Mutating an antibody Fv against a viral A-type inclusion protein from Cytophagia

The starting design was an antibody Fv set against a largely helical face of the target, a viral A-type inclusion protein from Cytophagia (possibly one domain of it). All structures and outcomes here came from a prediction model, not from measurement, and real binding may differ.

Target: MIMKSNPFFHILLLLGLLASCKQSEETAVKELNDSVMTLHDELMPKTEQIIQLKGSLDSLSNGPDSVHVKKLIQSLDKADNEMMNWMHQFSIDSLSSMDFKAKISYLHEQLNKLKSVETFTDSTLNAANQYKK

Starting design: VH: EVQLVQSGAEVKKPGASVKVSCKASGYRFANYAIHWVRQAPGQGLEWIGGIWPYFGYTKYRRKFQGRVTMTADTSTSTVYMELSSLRSEDTAVYYCTRRGPYNSPSGLAYWGQGTLVTVSS VL: DVQVTQSPSSLSASVGDRVTITCRSSQSLLLSNGRNLLSWYLHKPGKAPQLLIYGASNRASGVPDRFSGSGSGTDFTLTISSLQPEDFATYYCLQLYNYPYTFGQGTKVEIK

Modelled complex:
């Protein structure tokens, strides 16, 4: 059976391809958004640990190892500030005005920023915890 | 000490709505998501959805989309879950819950006491 | 949606027995930071669920040593090394990796 070129058939096929691309982009946006929110939720409790460790170290900040202790406290402050700054600049409202390509790009960038916050936070918490040992 | 305290039991007729509250204390309320989980008689635990007060963001399980609304009042540190168009299968104990602290962050460590919602004609 | 399948659905055991419950996920629960977002809960009628294990293998605060978790990726196990009278309950695994969050169907541990 030889299919003749039919403008309606070509239009229907094109519409099908566009619908499939849109559905794939919707799935990518959902997966990225879920990843960002999951990583945020994993990191947020660590800010409670930062506060606890700063309190513990503050009592040592005028002792014999004061320079090292103050550097640890400064690093803990920086980690907390990086997390709070990320939260301030992450914008749910901005997402609603973006097309799918912009959403994917934004969420990738936000996830990468949050991974950097995680890396610095974990390094800083580890150093402070080892000092307390 | 993190505490989640829920409103009391409710008895509703089919087609009505119920609004359960969850008052949080002992932590920076806006910074943590509150999730809602229910258990109907003879059934397992079922996640309904969650709310992230800092972001004004909600996420619902698909079967509840359109029937559930979660809101937060930062001034009272309270989350609300409203379920509308109630059916008999919505009879369940409803729990609010939050992720644990840094030493148990990958689990739901804090739970409200539960609110029994009974839907009967 | 991520499916989480728990086995067995029920079991009968005596005090002192070793109990093993498995949880299988339809996709990996391993987050980029190396944590597995799988948790285990104990649930008794009339009480809120109690977190036992987080991150697949870490005991929550106040949970006795007889509870242990293992596994990574898609396959996870909860073990109770010596069952106690207070351990007769229903146990659930929960994945926190993707929305919707999904519980296993539960494992009821009953006294023999």
């Amino acid at each position: 059976m030889i299919m003749k070129s039919n403008p309606f058939f070509h239009i229907l096929l094109l519409l099908g391809l566009l619908a499939s691309c849109k559905q794939s982009e919707e799935t990518a946006v959902k997966e990225l958004n879920d990843s960002v929110m999951t990583l945020h939720d994993e990191l947020m409790p660590k800010t409670e640990q930062i506060i606890q460790l700063k309190g513990s170290l503050d009592s040592l900040s005028n002792g014999p190892d004061s320079v090292h202790v103050k550097k640890l406290i400064q690093s803990l402050d920086k980690a907390d500030n990086e997390m709070m700054n990320w939260m301030h600049q992450f914008s749910i409202d901005s997402l609603s005005s973006m097309d799918f390509k912009a959403k994917i790009s934004y969420l990738h960038e936000q996830l990468n920023k949050l991974k950097s916050v995680e890396t610095f936070t974990d390094s800083t918490l580890n150093a402070a915890n080892q000092y307390k040992k | 000490e993190v505490q989640l305290v829920q409103s009391g039991a409710e008895v509703k007729k089919p087609g009505a709505s119920v609004k359960v509250s969850c008052k949080a204390s002992g932590y920076r309320f806006a910074n943590y998501a509150i999730h809602w989980v229910r258990q109907a008689p003879g059934q397992g635990l079922e996640w309904i959805g969650g709310i992230w007060p800092y972001f004004g963001y909600t996420k619902y399980r698909r079967k509840f989309q359109g029937r559930v609304t979660m809101t937060a009042d930062t001034s009272t540190s309270t989350v609300y879950m409203e379920l509308s168009s109630l059916r008999s299968e919505d009879t369940a104990v409803y729990y609010c819950t939050r992720r644990g602290p840094y030493n148990s962050p990958s689990g739901l460590a804090y739970w409200g006491q539960g609110t029994l919602v009974t839907v009967s004609s | 949606d991520v499916q989480v399948t728990q086995s067995p659905s029920s079991l009968s055991a005596s005090v002192g027995d070793r109990v093993t419950i498995t949880c299988r996920s339809s996709q990996s629960l391993l987050l980029s930071n190396g944590r597995n977002l799988l948790s285990w809960y104990l649930h008794k009628p009339g009480k809120a669920p109690q977190l036992l294990i987080y991150g697949a293998s870490n005991r929550a605060s106040g949970v006795p040593d007889r509870f242990s978790g293992s596994g990574s990726g898609t396959d996870f196990t909860l073990t109770i090394s010596s069952l106690q009278p207070e351990d007769f309950a229903t146990y659930y695994c929960l994945q926190l990796y993707n929305y919707p969050y999904t519980f296993g169907q539960g494992t009821k541990v009953e006294i023999k």

Antibody residues are marked HC (heavy chain) or LC (light chain) and numbered sequentially along each chain; unmarked residues are the target's. HC Trp52, HC Tyr54, HC Phe55 and HC Tyr57 covered a greasy patch around Met37 and Met87, while HC Tyr32 lay against Met44, Pro45 and Glu48. HC Arg99 and LC Arg35 formed salt bridges with Glu42, and LC CDR3 reached Lys30, Asp34 and Thr38.

1. The first trial combined HC Tyr54Phe, HC Pro101Gly and LC Asn33Lys, and predicted affinity rose. Lacking the hydroxyl, HC Phe54 packed against His88 instead of hydrogen bonding to it, and stayed on Met87. LC Lys33 traded a hydrogen bond to Glu118 for packing there and a salt bridge with Asp122. HC position 101 only grazed the target either way. No single mutation could be credited, and all three entered the parent sequence.

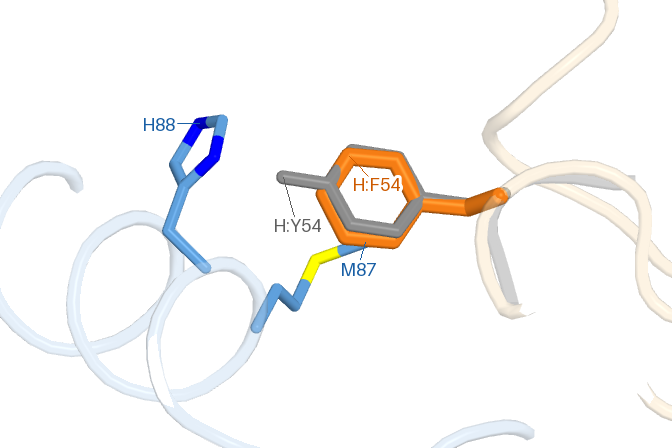
HC Tyr54Phe beside Met87 and His88, with the old side chain gray, the new one orange and target residues blue. Here and below, any dashes link polar atoms that lie close in one sampled model; the text follows the consensus of the predictions, so the two can differ.

2. HC Arg99Phe, HC Pro105Leu and LC Tyr101His made the design far less likely to bind, by the model. In the parent sequence, HC Arg99 had rested on Asp41 and paired with Glu42, and HC Pro105 had touched Pro45. The variant could not be placed reliably, so losing a positive charge beside those acids was only a plausible cause.

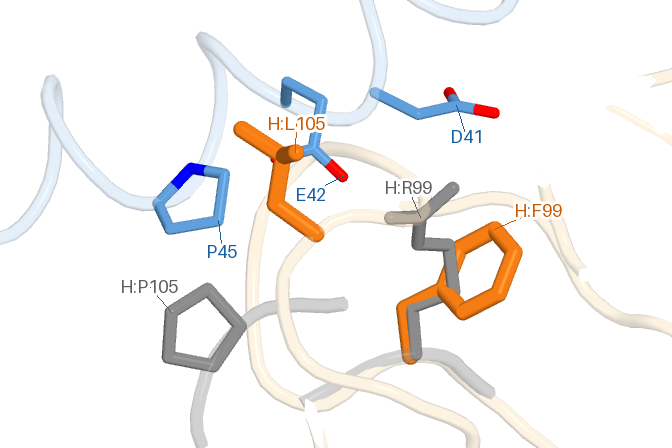
HC Pro105Leu and HC Arg99Phe near Asp41, Glu42 and Pro45, overlaid on the parent sequence's pose.

3. With LC Arg35Ile and LC Tyr101Phe, predicted affinity fell. The isoleucine gave up the salt bridge to Glu42, and the phenylalanine lost a faint contact with Asp41. Neither found a stable partner, and either loss may have contributed.

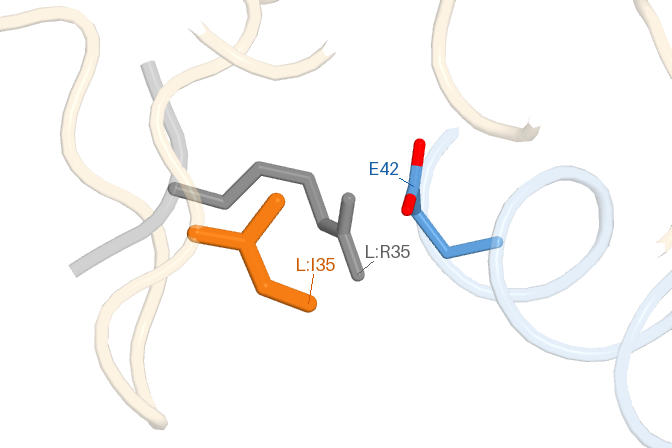
LC Arg35Ile next to Glu42.

4. HC Phe54Ser, HC Phe55Val and HC Arg99Asn sent predicted affinity sharply down, leaving no trustworthy pose. The rings had covered the patch including Met37, Trp86, Met87 and Phe90. Shrinking them while removing the charge facing Glu42 probably weakened both regions at once.

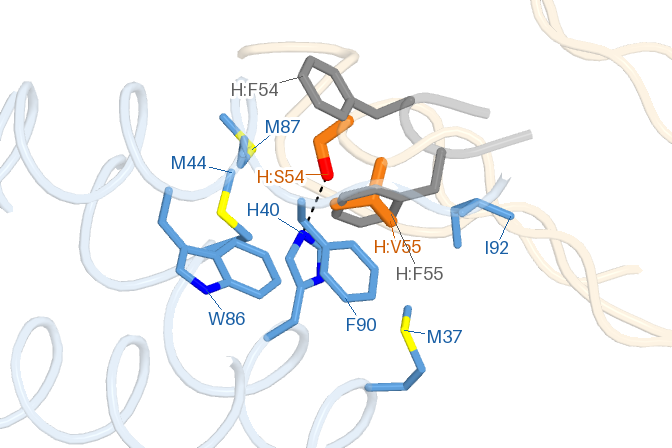
HC Phe55Val and HC Phe54Ser among Met37, His40, Trp86, Met87 and Phe90.

5. After HC Tyr102Pro and LC Tyr97Leu, the model judged binding more likely. HC Tyr102 had engaged only Gln49, whereas the compact proline ring lay against Pro45, Glu48 and Gln49. LC Leu97 turned a marginal contact with Thr38 into a backbone hydrogen bond. LC Leu31 and LC Leu37 settled onto Glu42, suggesting a closer fit, although LC Lys33 lost Asp122. Both mutations were carried forward.

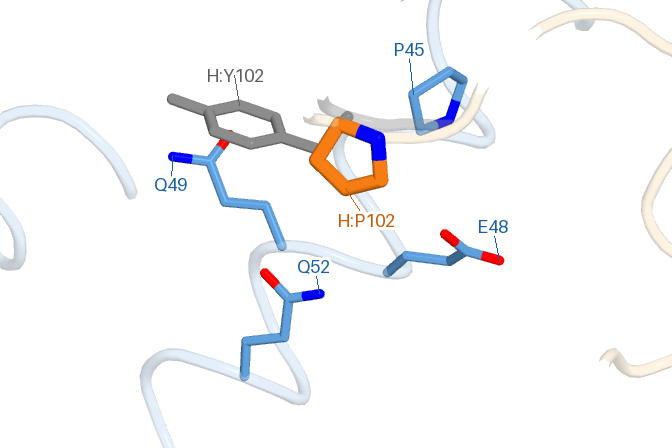
HC Tyr102Pro with Pro45, Glu48, Gln49 and Gln52.

6. HC Pro102Ala, LC Arg35Lys and LC Tyr99Ser left predicted affinity about level. The alanine lost Pro45 but made a backbone hydrogen bond to Glu48. The lysine held Glu42 but not Glu118, which the arginine had also been reaching. The serine hydrogen bonded to Asp34 in place of Asp41. These exchanges may have cancelled out, and the parent sequence stayed.

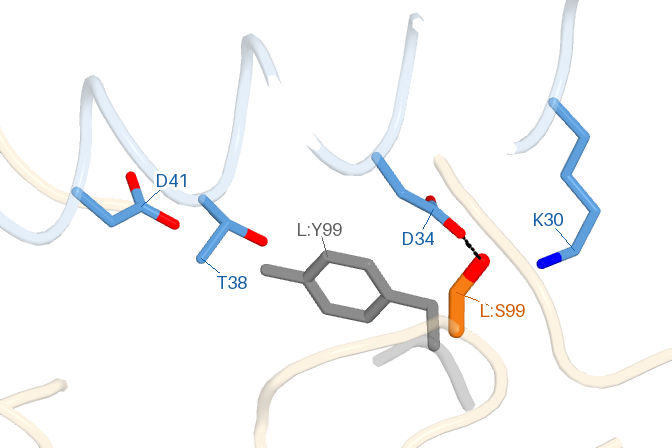
LC Tyr99Ser near Lys30, Asp34, Thr38 and Asp41.

7. LC Leu31Phe, LC Leu96Ile and LC Tyr99Thr raised predicted affinity. The larger LC Phe31 extended its packing from Glu42 to Thr38 and Leu39. LC Thr99 gave up a hydrogen bond to Asp41 but bonded to Asp34 through both backbone and side chain, while LC position 96 still only brushed Thr38. Nearby, LC Ser32 bonded to Glu118 and LC Lys33 regained Asp122, though HC Lys59 lost its salt bridge to Asp34. Broader packing and a well-placed hydroxyl plausibly helped, and this became the parent sequence.

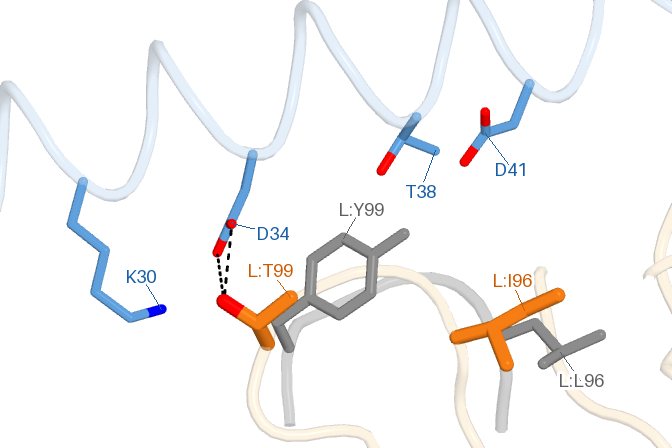
LC Tyr99Thr and LC Leu96Ile with Lys30, Asp34, Thr38 and Asp41.

8. LC Arg35Lys with LC Thr99Ser made no clear difference to predicted affinity and was not kept. Lysine again retained Glu42 without Glu118. Serine preserved threonine's hydrogen bonds but not its packing on Asp34, suggesting that the methyl group mattered little.

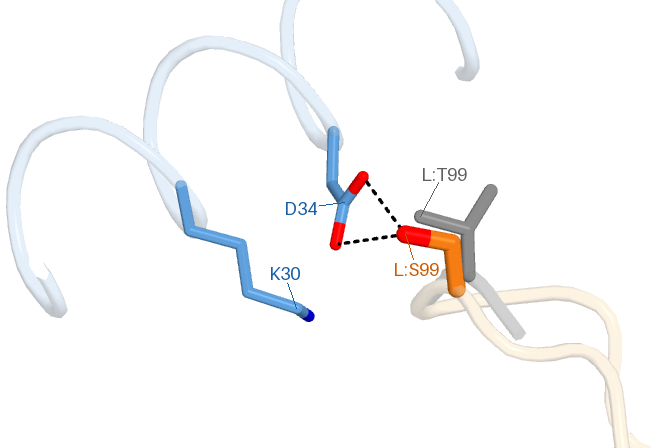
LC Thr99Ser beside Lys30 and Asp34.

9. The reversions HC Pro102Tyr, LC Phe31Leu and LC Thr99Tyr lowered the modelled likelihood of binding. The leucine no longer reached Thr38 or Leu39, and LC Tyr99 lost the hydrogen bonds to Lys30 and Asp34. HC Tyr102 left Pro45 while bonding to Glu48 and Gln49. The HC Lys59 salt bridge returned, but apparently could not compensate.

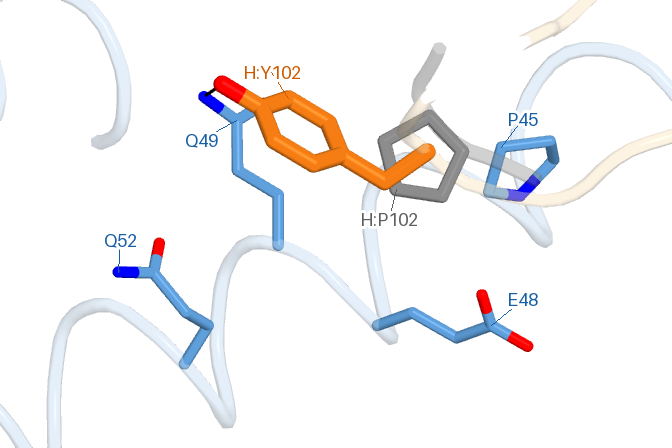
HC Pro102Tyr near Pro45, Glu48, Gln49 and Gln52.

10. With HC Phe55Met, HC Arg99Thr and HC Pro105Gly, predicted affinity dropped. Methionine kept much of the ring's packing but missed Met87, threonine touched Asp41 but could not form a salt bridge with Glu42, and glycine only skimmed Pro45. These losses seemed to outweigh a new salt bridge between HC Arg28 and Asp80.

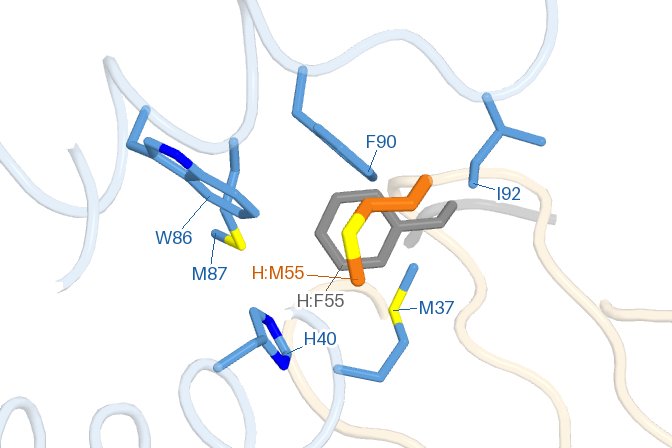
HC Phe55Met among Met37, His40, Trp86, Met87, Phe90 and Ile92.

11. HC Phe54Tyr and HC Pro102Tyr gave a design about as likely to bind, by the model, and the parent sequence stood. HC Tyr54 kept Met87 but not His88, while HC Tyr102 lost Glu48 and added Lys46 and Leu125. Both positions looked tolerant, which pointed toward the LC mutations as the likelier problem in trial 9.

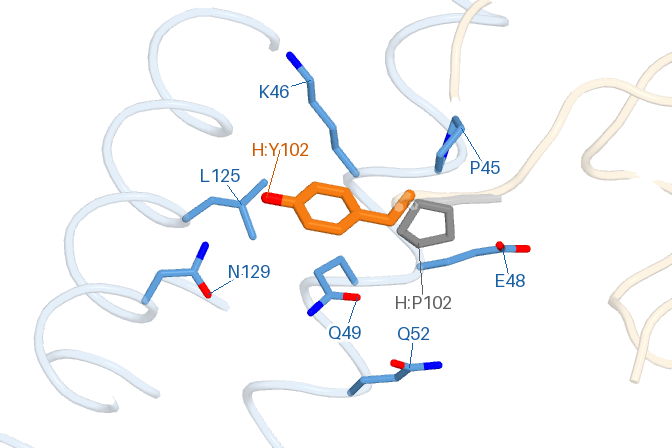
HC Pro102Tyr with Pro45, Lys46, Glu48, Gln49 and Leu125.

12. LC Leu37His, LC Leu97His and LC Thr99Tyr reduced predicted affinity. LC His37 gained a hydrogen bond to Glu42, but LC His97 lost the backbone bond to Thr38, and LC Tyr99 lost the side-chain bond to Asp34. As in trial 9, a bulky tyrosine may have suited Asp34 less than a short hydroxyl side chain.

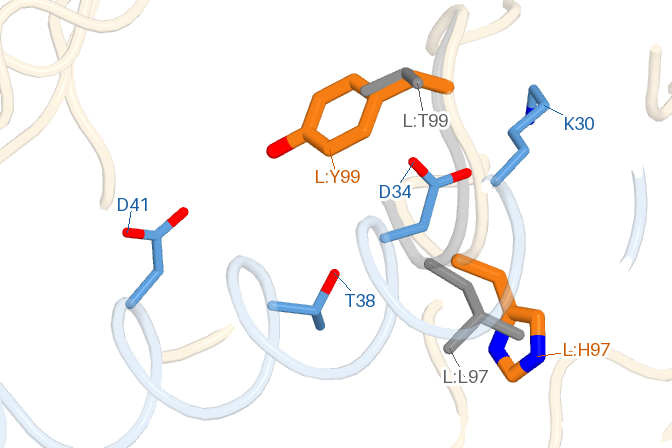
LC Thr99Tyr and LC Leu97His near Lys30, Asp34, Thr38 and Asp41.

13. Under LC Lys33Asn, LC Arg35Lys and LC Thr99Ser, predicted affinity held steady, and none was adopted. The salt bridges to Glu118 and Asp122 disappeared, the asparagine and lysine both engaged Glu42, and the serine kept its bonds to Lys30 and Asp34. The lost salt bridges therefore appeared dispensable.

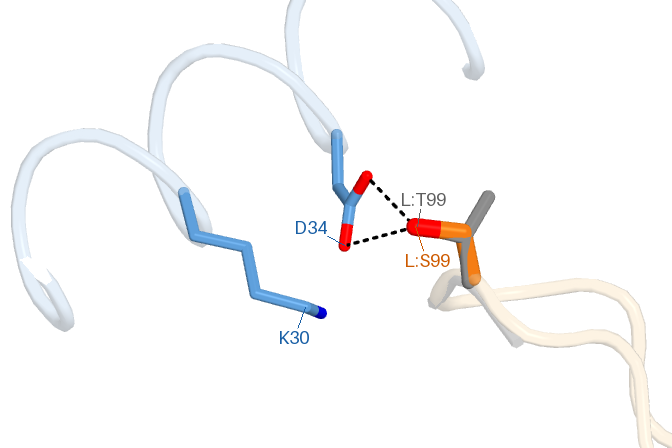
LC Thr99Ser with Lys30 and Asp34.

14. LC Ser32Thr, LC Arg35Lys and LC Thr99Ser scarcely moved the modelled likelihood of binding, leaving the parent sequence in place. This differed from trial 8 only by LC Thr32, which hydrogen bonded to Glu118 as serine had, so either hydroxyl seemed to serve.

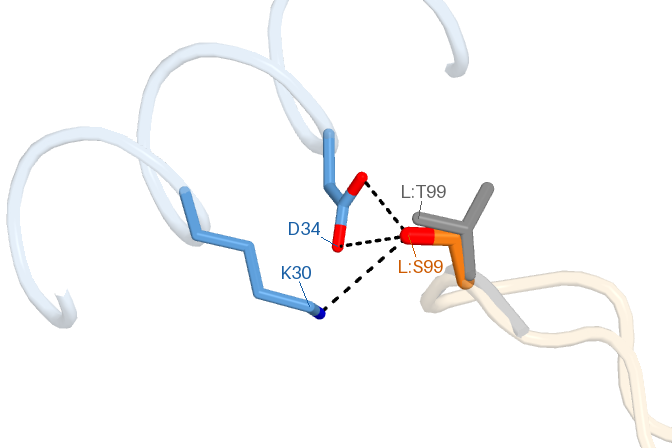
LC Thr99Ser alongside Lys30 and Asp34.

15. HC Asn31Leu, LC Lys33Tyr and LC Arg35Thr left predicted affinity essentially unchanged and were not kept. The leucine added Met87 to an existing contact with Met44, while both LC positions lost their salt bridges. Either the extra hydrophobic packing compensated, or LC Arg35 mattered less than trial 3 might suggest.

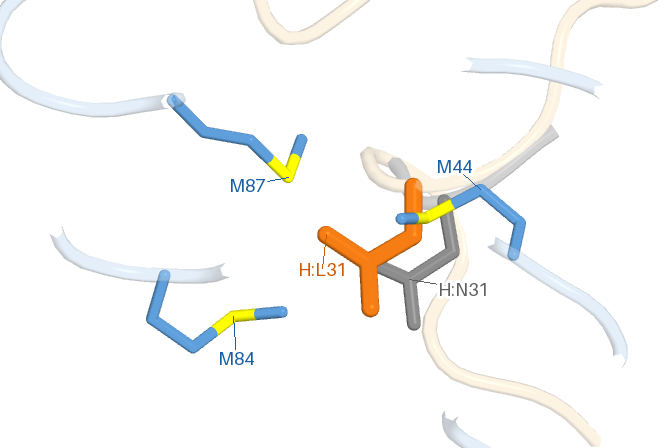
HC Asn31Leu near Met44, Met84 and Met87.

16. HC Trp52Phe, HC Phe55Ile and HC Ser106Glu made binding much less likely, by the model. Without the indole, HC Phe52 lost the hydrogen bond to Asp41 and the packing on Met37. The isoleucine kept Met37 and Met87 but missed His40, Trp86 and Phe90. The glutamate lost serine's hydrogen bond to Glu42 and may have been repelled by that acid.

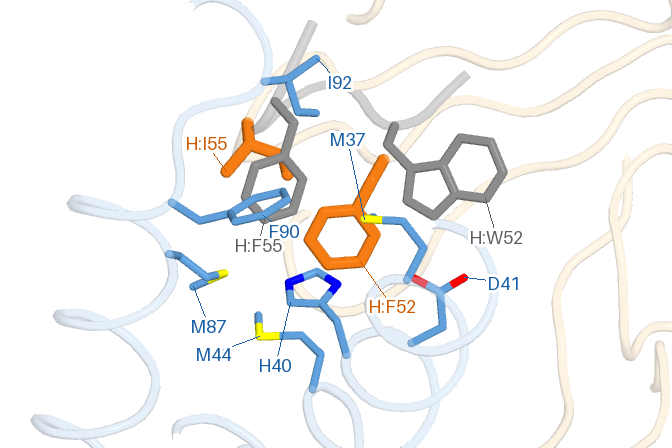
HC Phe55Ile and HC Trp52Phe among Met37, His40, Asp41, Met87 and Phe90.

The best design was the one from trial 7, with a confidently modelled interface and predicted affinity far above the start. It carried HC Tyr54Phe, HC Pro101Gly, HC Tyr102Pro, LC Leu31Phe, LC Asn33Lys, LC Leu96Ile, LC Tyr97Leu and LC Tyr99Thr.

Final design: VH: EVQLVQSGAEVKKPGASVKVSCKASGYRFANYAIHWVRQAPGQGLEWIGGIWPFFGYTKYRRKFQGRVTMTADTSTSTVYMELSSLRSEDTAVYYCTRRGGPNSPSGLAYWGQGTLVTVSS VL: DVQVTQSPSSLSASVGDRVTITCRSSQSLLFSKGRNLLSWYLHKPGKAPQLLIYGASNRASGVPDRFSGSGSGTDFTLTISSLQPEDFATYYCLQILNTPYTFGQGTKVEIK

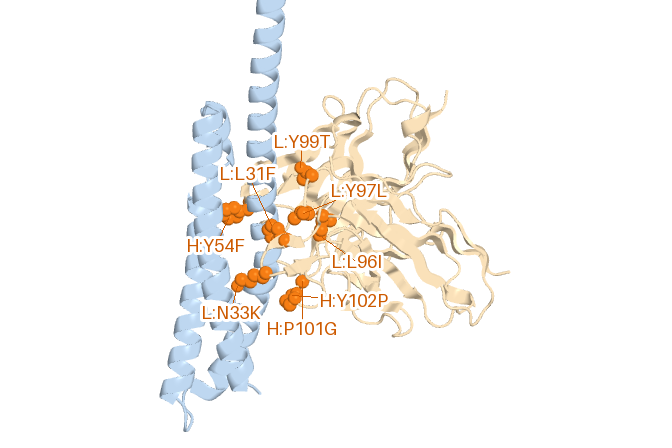
The final complex, with the target pale blue, the binder pale orange and side chains that differ from the start as orange spheres.

Mutations always came in groups, so the preferences at individual positions remained inferences. The predictions favored large aromatics over the Met37 patch, especially HC Trp52 and HC Phe55, flanked by HC Tyr57 and either Phe or Tyr at HC 54, with HC Tyr32 covering Met44 and Pro45. Around Asp41 and Glu42, they favored the positive HC Arg99 and the small hydrogen-bond donor HC Ser106. On the LC, they favored Phe at 31 across Thr38 and Leu39, Leu at 97, and Thr or Ser at 99 facing Asp34. HC 102 and LC 33 accepted varied side chains, and Lys could replace Arg at LC 35. The changes to avoid, by the model, were shrinking the HC aromatics, removing the charge at HC 99, placing an acid beside Glu42 and returning tyrosine to LC 99.